User: The target is a bacterial TIGR01741 family protein: MTFEEKQSEMYNKIANEISGMIPVEWEKVYTIAYLDDEGGEVVFNYTKPGSDELNYYTDISRDYNISEKIFDDLWMNLYYLFMNLRDLFK

The starting nanobody, numbered sequentially like the target, is: EVQLVESGGGLVQPGGSLTLSCAASGSTISDYLMAWYRQAPGKKRELVAGIITSGGTYYADSVKGRFTISRDNAKNSVYLQMNSLRAEDTAVYYCAVQRPRGRLSPHWGQGTLVTVSS

Structure prediction before any mutation:
């Protein structure tokens, strides 16, 4: 598999993971990861159809009554995908 | 507060195998995100492997296919099976509880030394 094919596969996995974490219809997603060697931060925000209002990932568990344990597992999967993407560029 | 004690480190030849153990006390690990990190001399500590509460795993590219993380909830323990060891695997290995509270902030054990040398 070429570098470009691996990169595209990783972007698709990240997009799919974020889509699964948003329990409602959405139009746009904005995401960024701040990774260091011991940890890091992964954030995403989304808009709903017909609105430019940003909705923050930190509110999803509260707003849609998703248990924090379930959401933390999902967030960790997203974090691991970003770690794999970073490792591709090393 | 959870306490973590690593064991199983030692001297091993290249191509050899070693199993690291992490015994937890003070809390039950079944609900925790667990990981192994390592720090080689003069380098930053890095994530090696992780395991989430539902059982999904992560491995750094440098160890994929050679290392396996597992947990045994009955023994309140986490393991790292290391196969096909290389000189670059020489490091202090740390067991960690990972807590994603807006950002990932690991809580560490004291570490166990693994030396891979001829």
């Amino acid at each position: 598999m070429t570098f470009e094919e691996k990169q595209s596969e990783m972007y698709n996995k990240i997009a799919n993971e974020i889509s699964g974490m948003i329990p409602v219809e959405w139009e746009k997603v904005y995401t960024i990861a701040y990774l260091d060697d011991e940890g890091g931060e992964v954030v995403f925000n989304y808009t709903k159809p017909g609105s430019d209002e940003l909705n923050y990932y930190t509110d999803i568990s509260r707003d849609y009554n998703i248990s924090e344990k379930i959401f933390d597992d999902l967030w960790m999967n997203l974090y691991y995908l970003f770690m794999n993407l970073r490792d591709l560029f090393k | 507060e959870v306490q973590l004690v690593e064991s199983g480190g030692g001297l091993v030849q290249p191509g050899g195998s070693l199993t690291l153990s992490c015994a937890a006390s003070g809390s039950t690990i079944s609900d925790y995100l667990m990981a192994w990190y390592r720090q080689a001399p003069g380098k930053k500590r890095e994530l090696v492997a992780g395991i989430i509460t539902s059982g999904g795993t992560y491995y750094a590219d440098s160890v994929k296919g050679r290392f396996t993380i597992s947990r045994d909830n009955a023994k309140n323990s986490v393991y790292l099976q290391m196969n096909s060891l290389r000189a670059e695997d020489t490091a202090v290995y740390y067991c960690a509880v990972q807590r994603p509270r807006g950002r990932l902030s690991p809580h560490w054990g004291q570490g166990t030394l693994v030396t891979v040398s001829s």

Expert: Every structure and binding outcome here comes from computation, not from experimental measurement.

User: Binder G50, in CDR2, only grazes target Y80. Is predicted binding enhanced by the G50->F variant?

Expert: No, it is greatly diminished, and the starting design remains the running best. The variant has no reliable modelled placement. Glycine has no side chain, so there may be no room here for a phenyl ring.

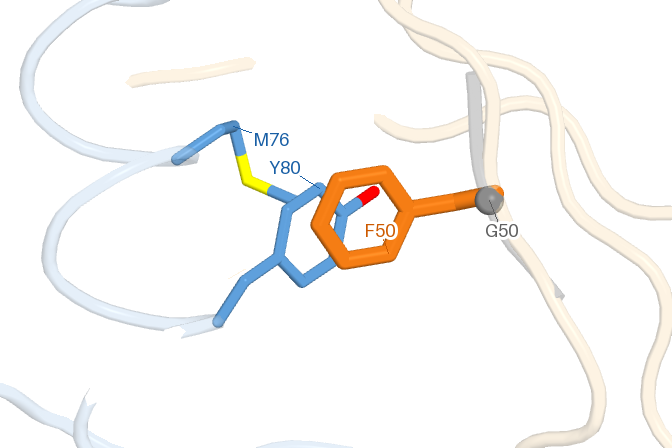
G50->F is overlaid on the earlier pose, with the old residue gray, the new one orange, and target M76 and Y80 blue. Here and below, any dashes link polar atoms that lie close in one sampled model; the discussion ignores those that don't recur across predictions.

User: Binder I52 in CDR2 rests against target D73 and M76, while R103 in CDR3 forms a salt bridge with target D36 and touches E41. Will I52->Y + R103->Y let the binder engage more strongly?

Expert: No, far less strongly in the prediction, so neither swap is kept. No dependable pose emerges. Crowding at the target helix or losing a positive charge could be responsible, but the two effects cannot be separated.

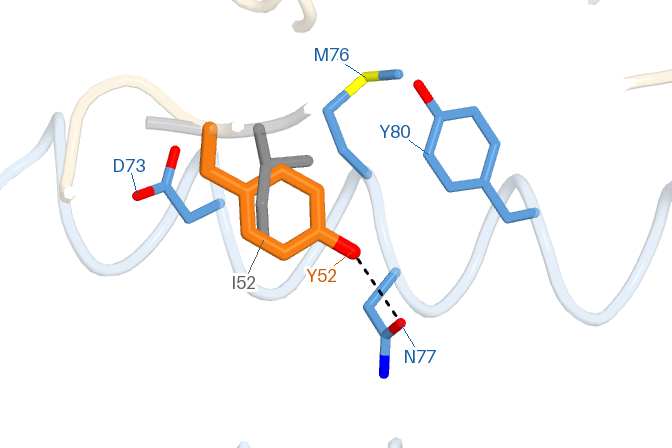
I52->Y is shown with target D73, M76, N77 and Y80.

User: Binder Y58 in CDR2 lies against target Y80 and M83. Could you check whether Y58->H gives the target a stronger partner than the running best?

Expert: Yes, a stronger predicted partner, and it becomes the running best. Histidine keeps the Y80 contact and gives up M83. Elsewhere, binder K44 gains a salt bridge with target D37, binder L47 meets target Y80, and binder Q98 meets target M76, while binder R103 leaves target E41. The smaller ring may let the surrounding surface settle more closely.

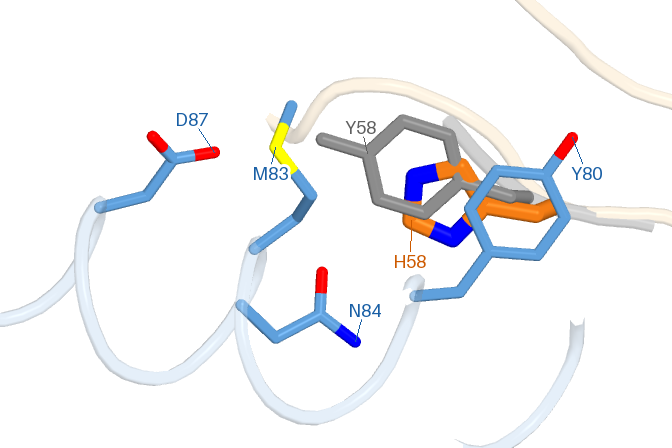
Y58->H is shown with target Y80, M83, N84 and D87.

User: Binder L104 in CDR3 nestles among target G39, W75, M76 and Y79, and its backbone hydrogen-bonds to that of target G40. Does L104->H weaken or strengthen the grip?

Expert: It sharply weakens the predicted grip and is dropped. The binder can no longer be placed with confidence. A polar imidazole ring probably suits this largely hydrophobic patch less well than leucine does.

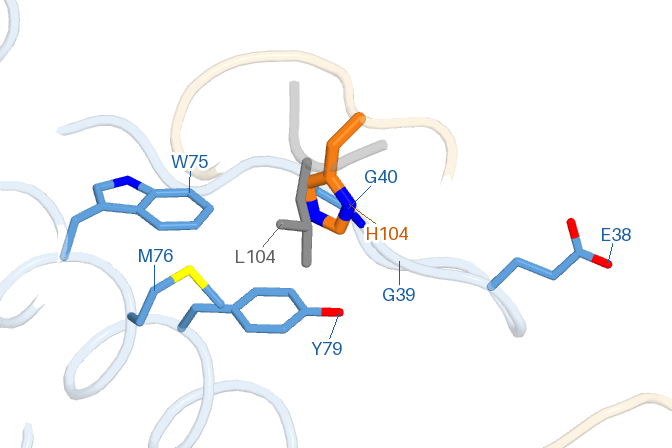
L104->H appears with target E38, G39, G40, W75, M76 and Y79.

User: Binder H58 touches target Y80, and R101 in CDR3 forms salt bridges with target E68 and D72. Is binding enhanced by H58->Y + R101->G?

Expert: No, predicted binding is greatly diminished, so H58 and R101 stay. Tyrosine contacts target Y80, M83 and N84 and hydrogen-bonds to D87, but glycine makes no lasting contact. The salt bridges from binder K44 and R103 to target D37 and D36 also disappear. Tyrosine is already the less favored residue at 58, and removing a positive charge beside an acidic helix plausibly adds to the cost.

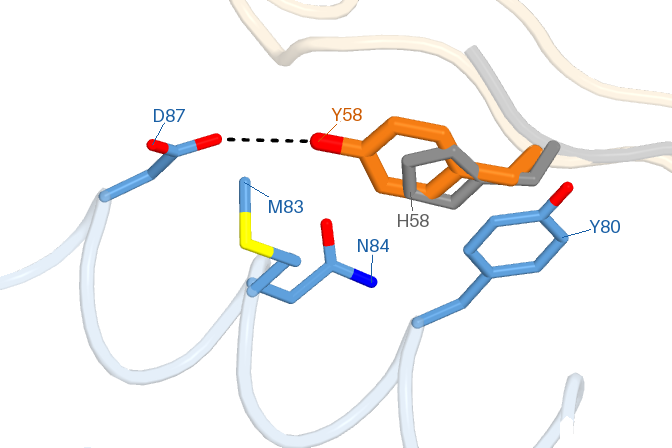
H58->Y appears with target Y80, M83, N84 and D87.

User: Binder P106 in CDR3 leans on target E38. Will P106->D let the binder engage more strongly?

Expert: No, it is expected to engage far less strongly, and the swap is discarded. Aspartate finds no stable partner, and binder L104 loses its backbone bond to target G40, although binder R101 picks up target Y57 and W75. The likely cause is repulsion from the target's acidic D36, D37 and E38.

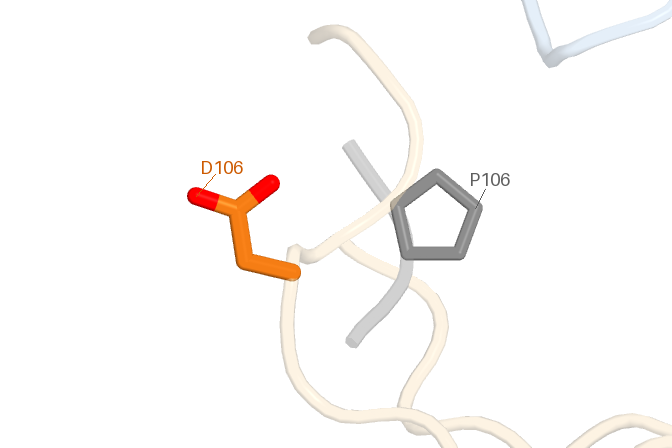
P106->D is shown with the earlier binder overlaid on the new pose.

User: Binder L33 in CDR1 touches target M76, and binder P106 still touches target E38. Does L33->P + P106->H give the target a stronger partner than the running best?

Expert: Yes, the modelled partner is stronger, and both swaps join Y58->H in the running best. P33 keeps the M76 contact, while H106 hydrogen-bonds to the backbone of E38. Binder P100 gains contact with target M76, as binder Q98 loses both that contact and its hydrogen bond to target Y80. The new bond may help secure the target loop, but neither swap appears alone, so neither can take the credit.

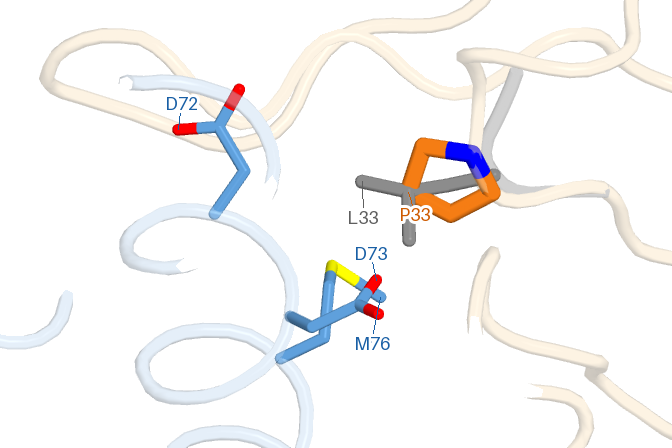
L33->P is shown with target D72, D73 and M76.

User: Binder H106 now bonds to the backbone of target E38. Does H106->D weaken or strengthen the grip?

Expert: It greatly weakens the computed grip, so histidine stays. Aspartate holds no steady contact. Binder R103 loses its salt bridge with target D36, and binder L104 its backbone bond to target G40. Aspartate fares badly whether it replaces proline or histidine, which suggests that negative charge is the problem beside this loop.

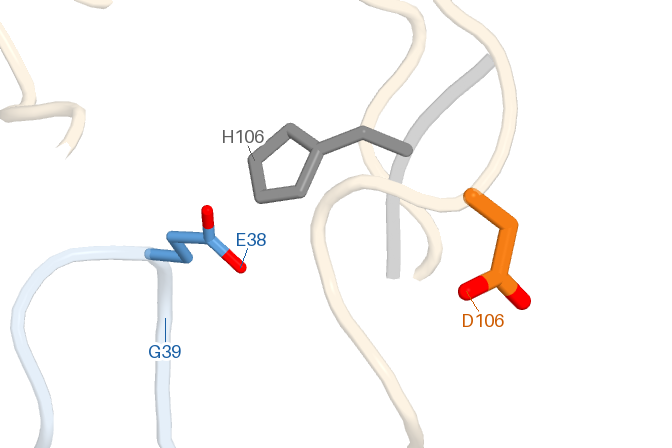
H106->D is shown with target E38 and G39.

User: Binder H58 sits against target Y80. Is binding enhanced by the H58->N variant?

Expert: No, predicted binding is diminished, and H58 is retained. Asparagine still touches Y80 and adds a hydrogen bond to target N84, while binder Q98 regains its bond to target Y80. These gains do not explain the decline. Perhaps a compact ring fits against Y80 better than an amide does.

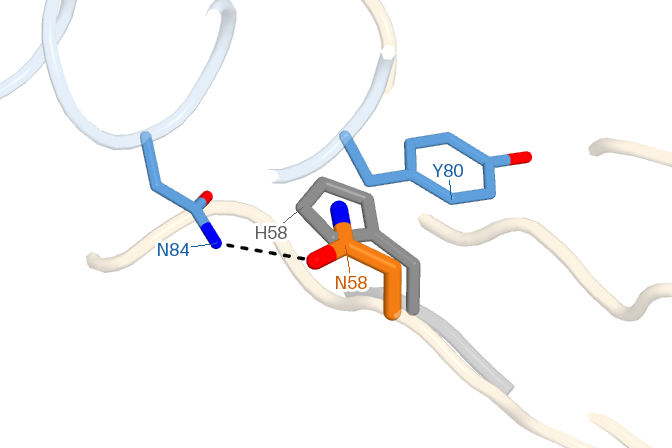
H58->N appears with target Y80 and N84.

User: In the running best, binder G50 still only brushes target Y80. Will G50->F let this version engage more strongly?

Expert: No, far less strongly by prediction, so glycine stays. Again there is no trustworthy pose. The swaps carried forward apparently open no space for a large ring facing the target helix.

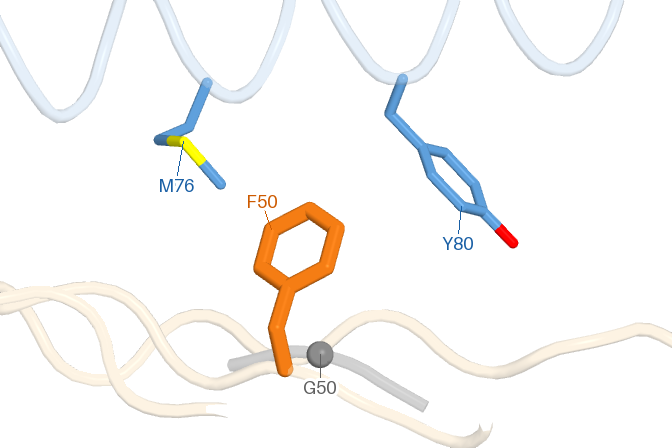
G50->F appears with target M76 and Y80.

User: Binder R103 pairs with target D36 and touches G40. Binder L104 contacts target G39, W75, M76 and Y79 and bonds to the G40 backbone. Could you check whether R103->S + L104->K makes a stronger partner?

Expert: No, a much weaker predicted one, and neither swap is kept. Serine has no persistent contact, and lysine leaves the hydrophobic patch to form a salt bridge with target D36. Binder K44 also loses its hold on target D37. The new ion pair probably cannot replace leucine's packing, though the serine may contribute to the loss.

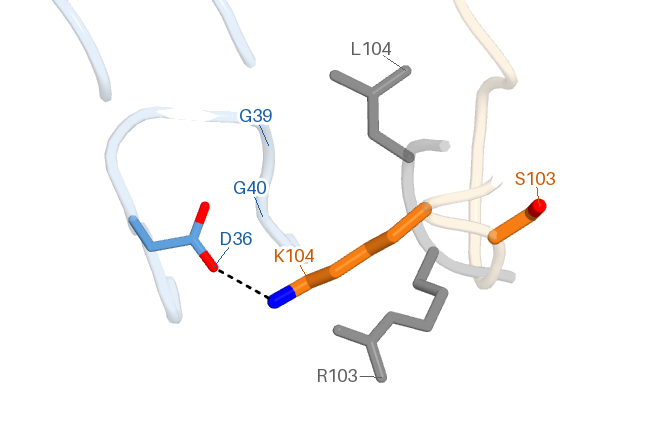
R103->S + L104->K is shown with target D36, G39 and G40, with the earlier binder overlaid on the new pose.

User: Binder L104 spans the target's loop at G39 and its helix at W75, M76 and Y79. Does L104->D weaken or strengthen the grip?

Expert: It severely weakens the modelled grip, and leucine stays. Aspartate makes no lasting contact and the pose shifts. Binder Y37 leaves target E38 to bond with target Y79, and binder E46 ends up near the like-charged target D87. Burying a carboxylate is costly, particularly near other acids, which may explain the displacement.

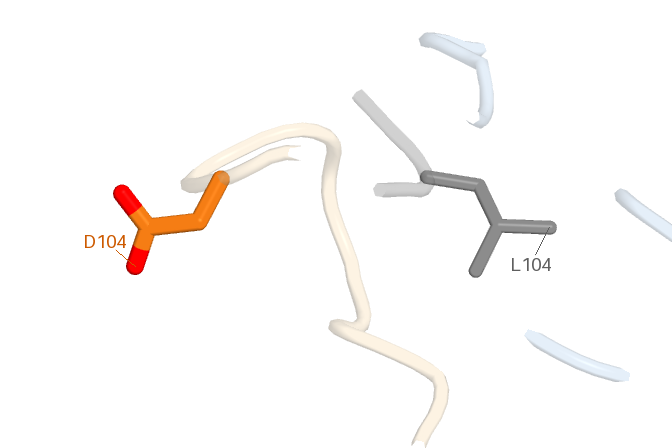
L104->D is shown with the earlier binder superimposed on the new pose.

User: Binder R103 has its salt bridge to target D36 and its contact with G40. Is binding enhanced by R103->K?

Expert: No, predicted binding is essentially unaltered, and the running best keeps arginine. Lysine lies against target E41 instead, and binder L47 loses touch with target M83. The D36 salt bridge itself therefore seems dispensable, perhaps because lysine still supplies positive charge to this acidic region.

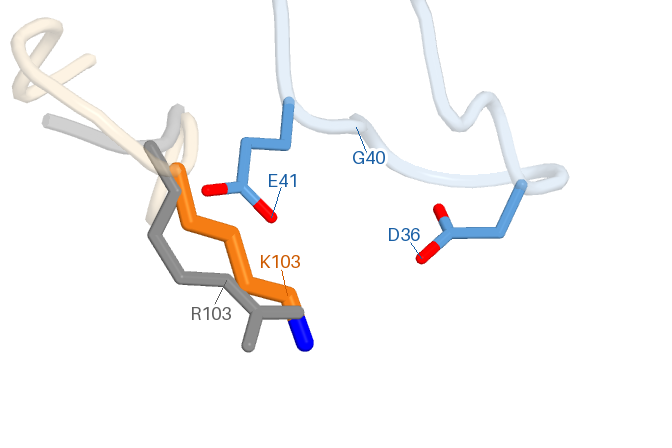
R103->K appears with target D36, G40 and E41.

User: Binder G102 in CDR3 skims target E41 and Y57, while binder L104 fills the patch at target W75, M76 and Y79. Will G102->N + L104->G let the binder engage more strongly?

Expert: No, it is predicted to engage far less strongly, so both swaps are dropped. Asparagine only grazes target G40 and E41, and glycine at 104 holds nothing steadily. Binder T53 also loses contact with target K69. Removing the leucine side chain is a likely cause, given the other variants at 104, but an effect of asparagine cannot be excluded.

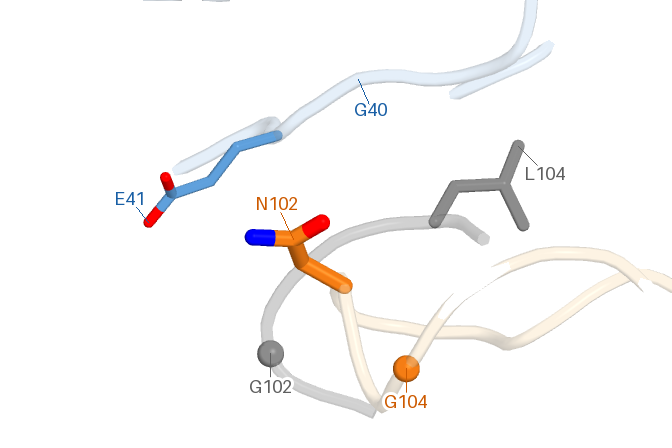
G102->N + L104->G is shown with target G40 and E41, with the earlier binder overlaid on the new pose.

User: Binder G50 makes just a glancing contact with target Y80. Does G50->R give the target a stronger partner than the running best?

Expert: No, a far weaker one in the prediction, and G50 remains. No reliable bound arrangement is found. Arginine and phenylalanine differ in chemistry but are both large, so lack of space is the simplest inference.

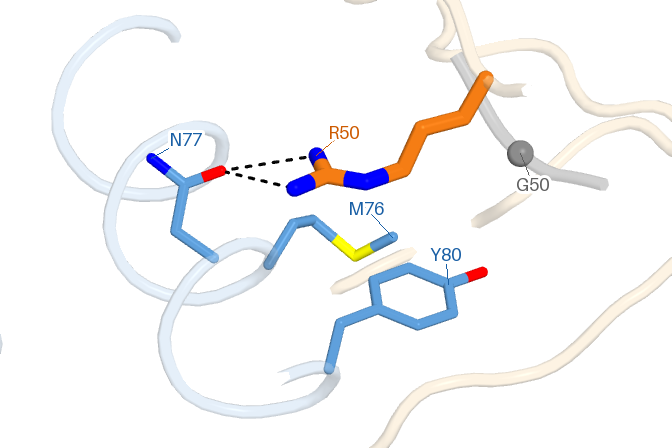
G50->R appears with target M76, N77 and Y80.

User: Binder L104 has aromatic neighbors in target W75 and Y79, along with G39 and M76. Does L104->Y weaken or strengthen the grip?

Expert: It greatly weakens the expected grip and is not kept. Tyrosine finds no stable contact, and binder Y37 and R45 lose their packing against target E38, although binder D61 gains a salt bridge with target K6. The site seems to select for leucine's size and shape as well as its nonpolar character.

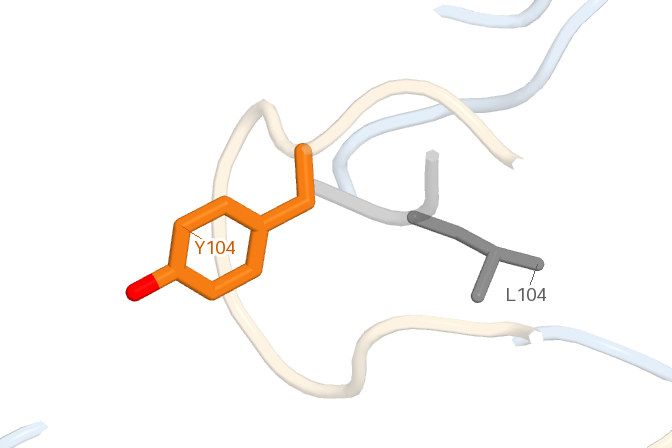
L104->Y is shown with the earlier binder laid over the new pose.

User: Binder R103 reaches target D36 with its charged tip and also rests on target G40. Is binding enhanced by R103->L?

Expert: No, computed binding is diminished, so arginine stays. Leucine keeps the G40 contact but cannot form the salt bridge. Binder K44 also loses target D37, and binder L47 loses target M83. Since lysine is tolerated here, positive charge probably matters more than packing against G40.

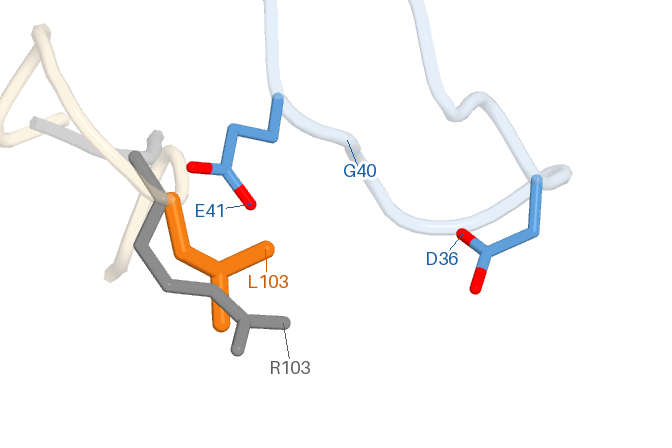
R103->L appears with target D36, G40 and E41.

User: Which design is best overall?

Expert: The one carrying L33->P + Y58->H + P106->H. It is predicted to bind far better than the start, with a confidently modelled interface: EVQLVESGGGLVQPGGSLTLSCAASGSTISDYPMAWYRQAPGKKRELVAGIITSGGTHYADSVKGRFTISRDNAKNSVYLQMNSLRAEDTAVYYCAVQRPRGRLSHHWGQGTLVTVSS

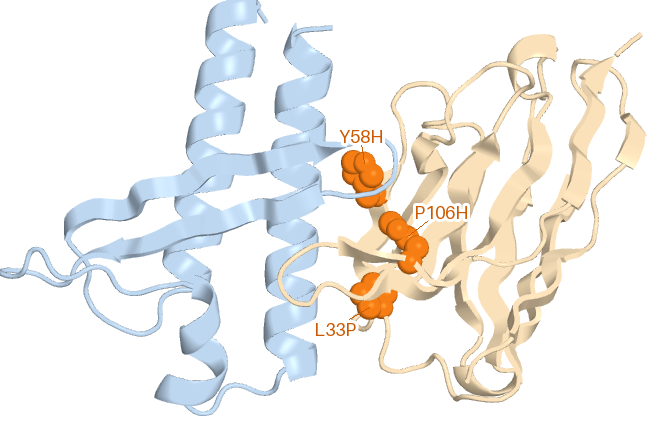
The whole final complex is shown with the target pale blue, the binder pale orange and the side chains that differ from the start as orange spheres.

User: What does this target want from a binder?

Expert: The predictions favor a hydrophobic anchor with positive charge around it. The anchor is binder L104, against target W75, M76 and Y79, with a backbone bond to G40. Binder P33, I52 and P100 also gather around target M76.

For the target's acids, they favor arginine or lysine at binder 103 and probably arginine at 101, near target E68. Binder Y37, K44, R45 and W108 hold the target's D37 and E38 loop, and binder T53 and S54 hydrogen-bond to target D73, though no variant tests these residues. Histidine is preferred at binder 58, against target Y80, and H106 is favored in combination with P33.

The predictions argue against bulk at binder 50, aspartate at 106, an uncharged residue at 103, and replacing L104 with anything charged, aromatic or as small as glycine.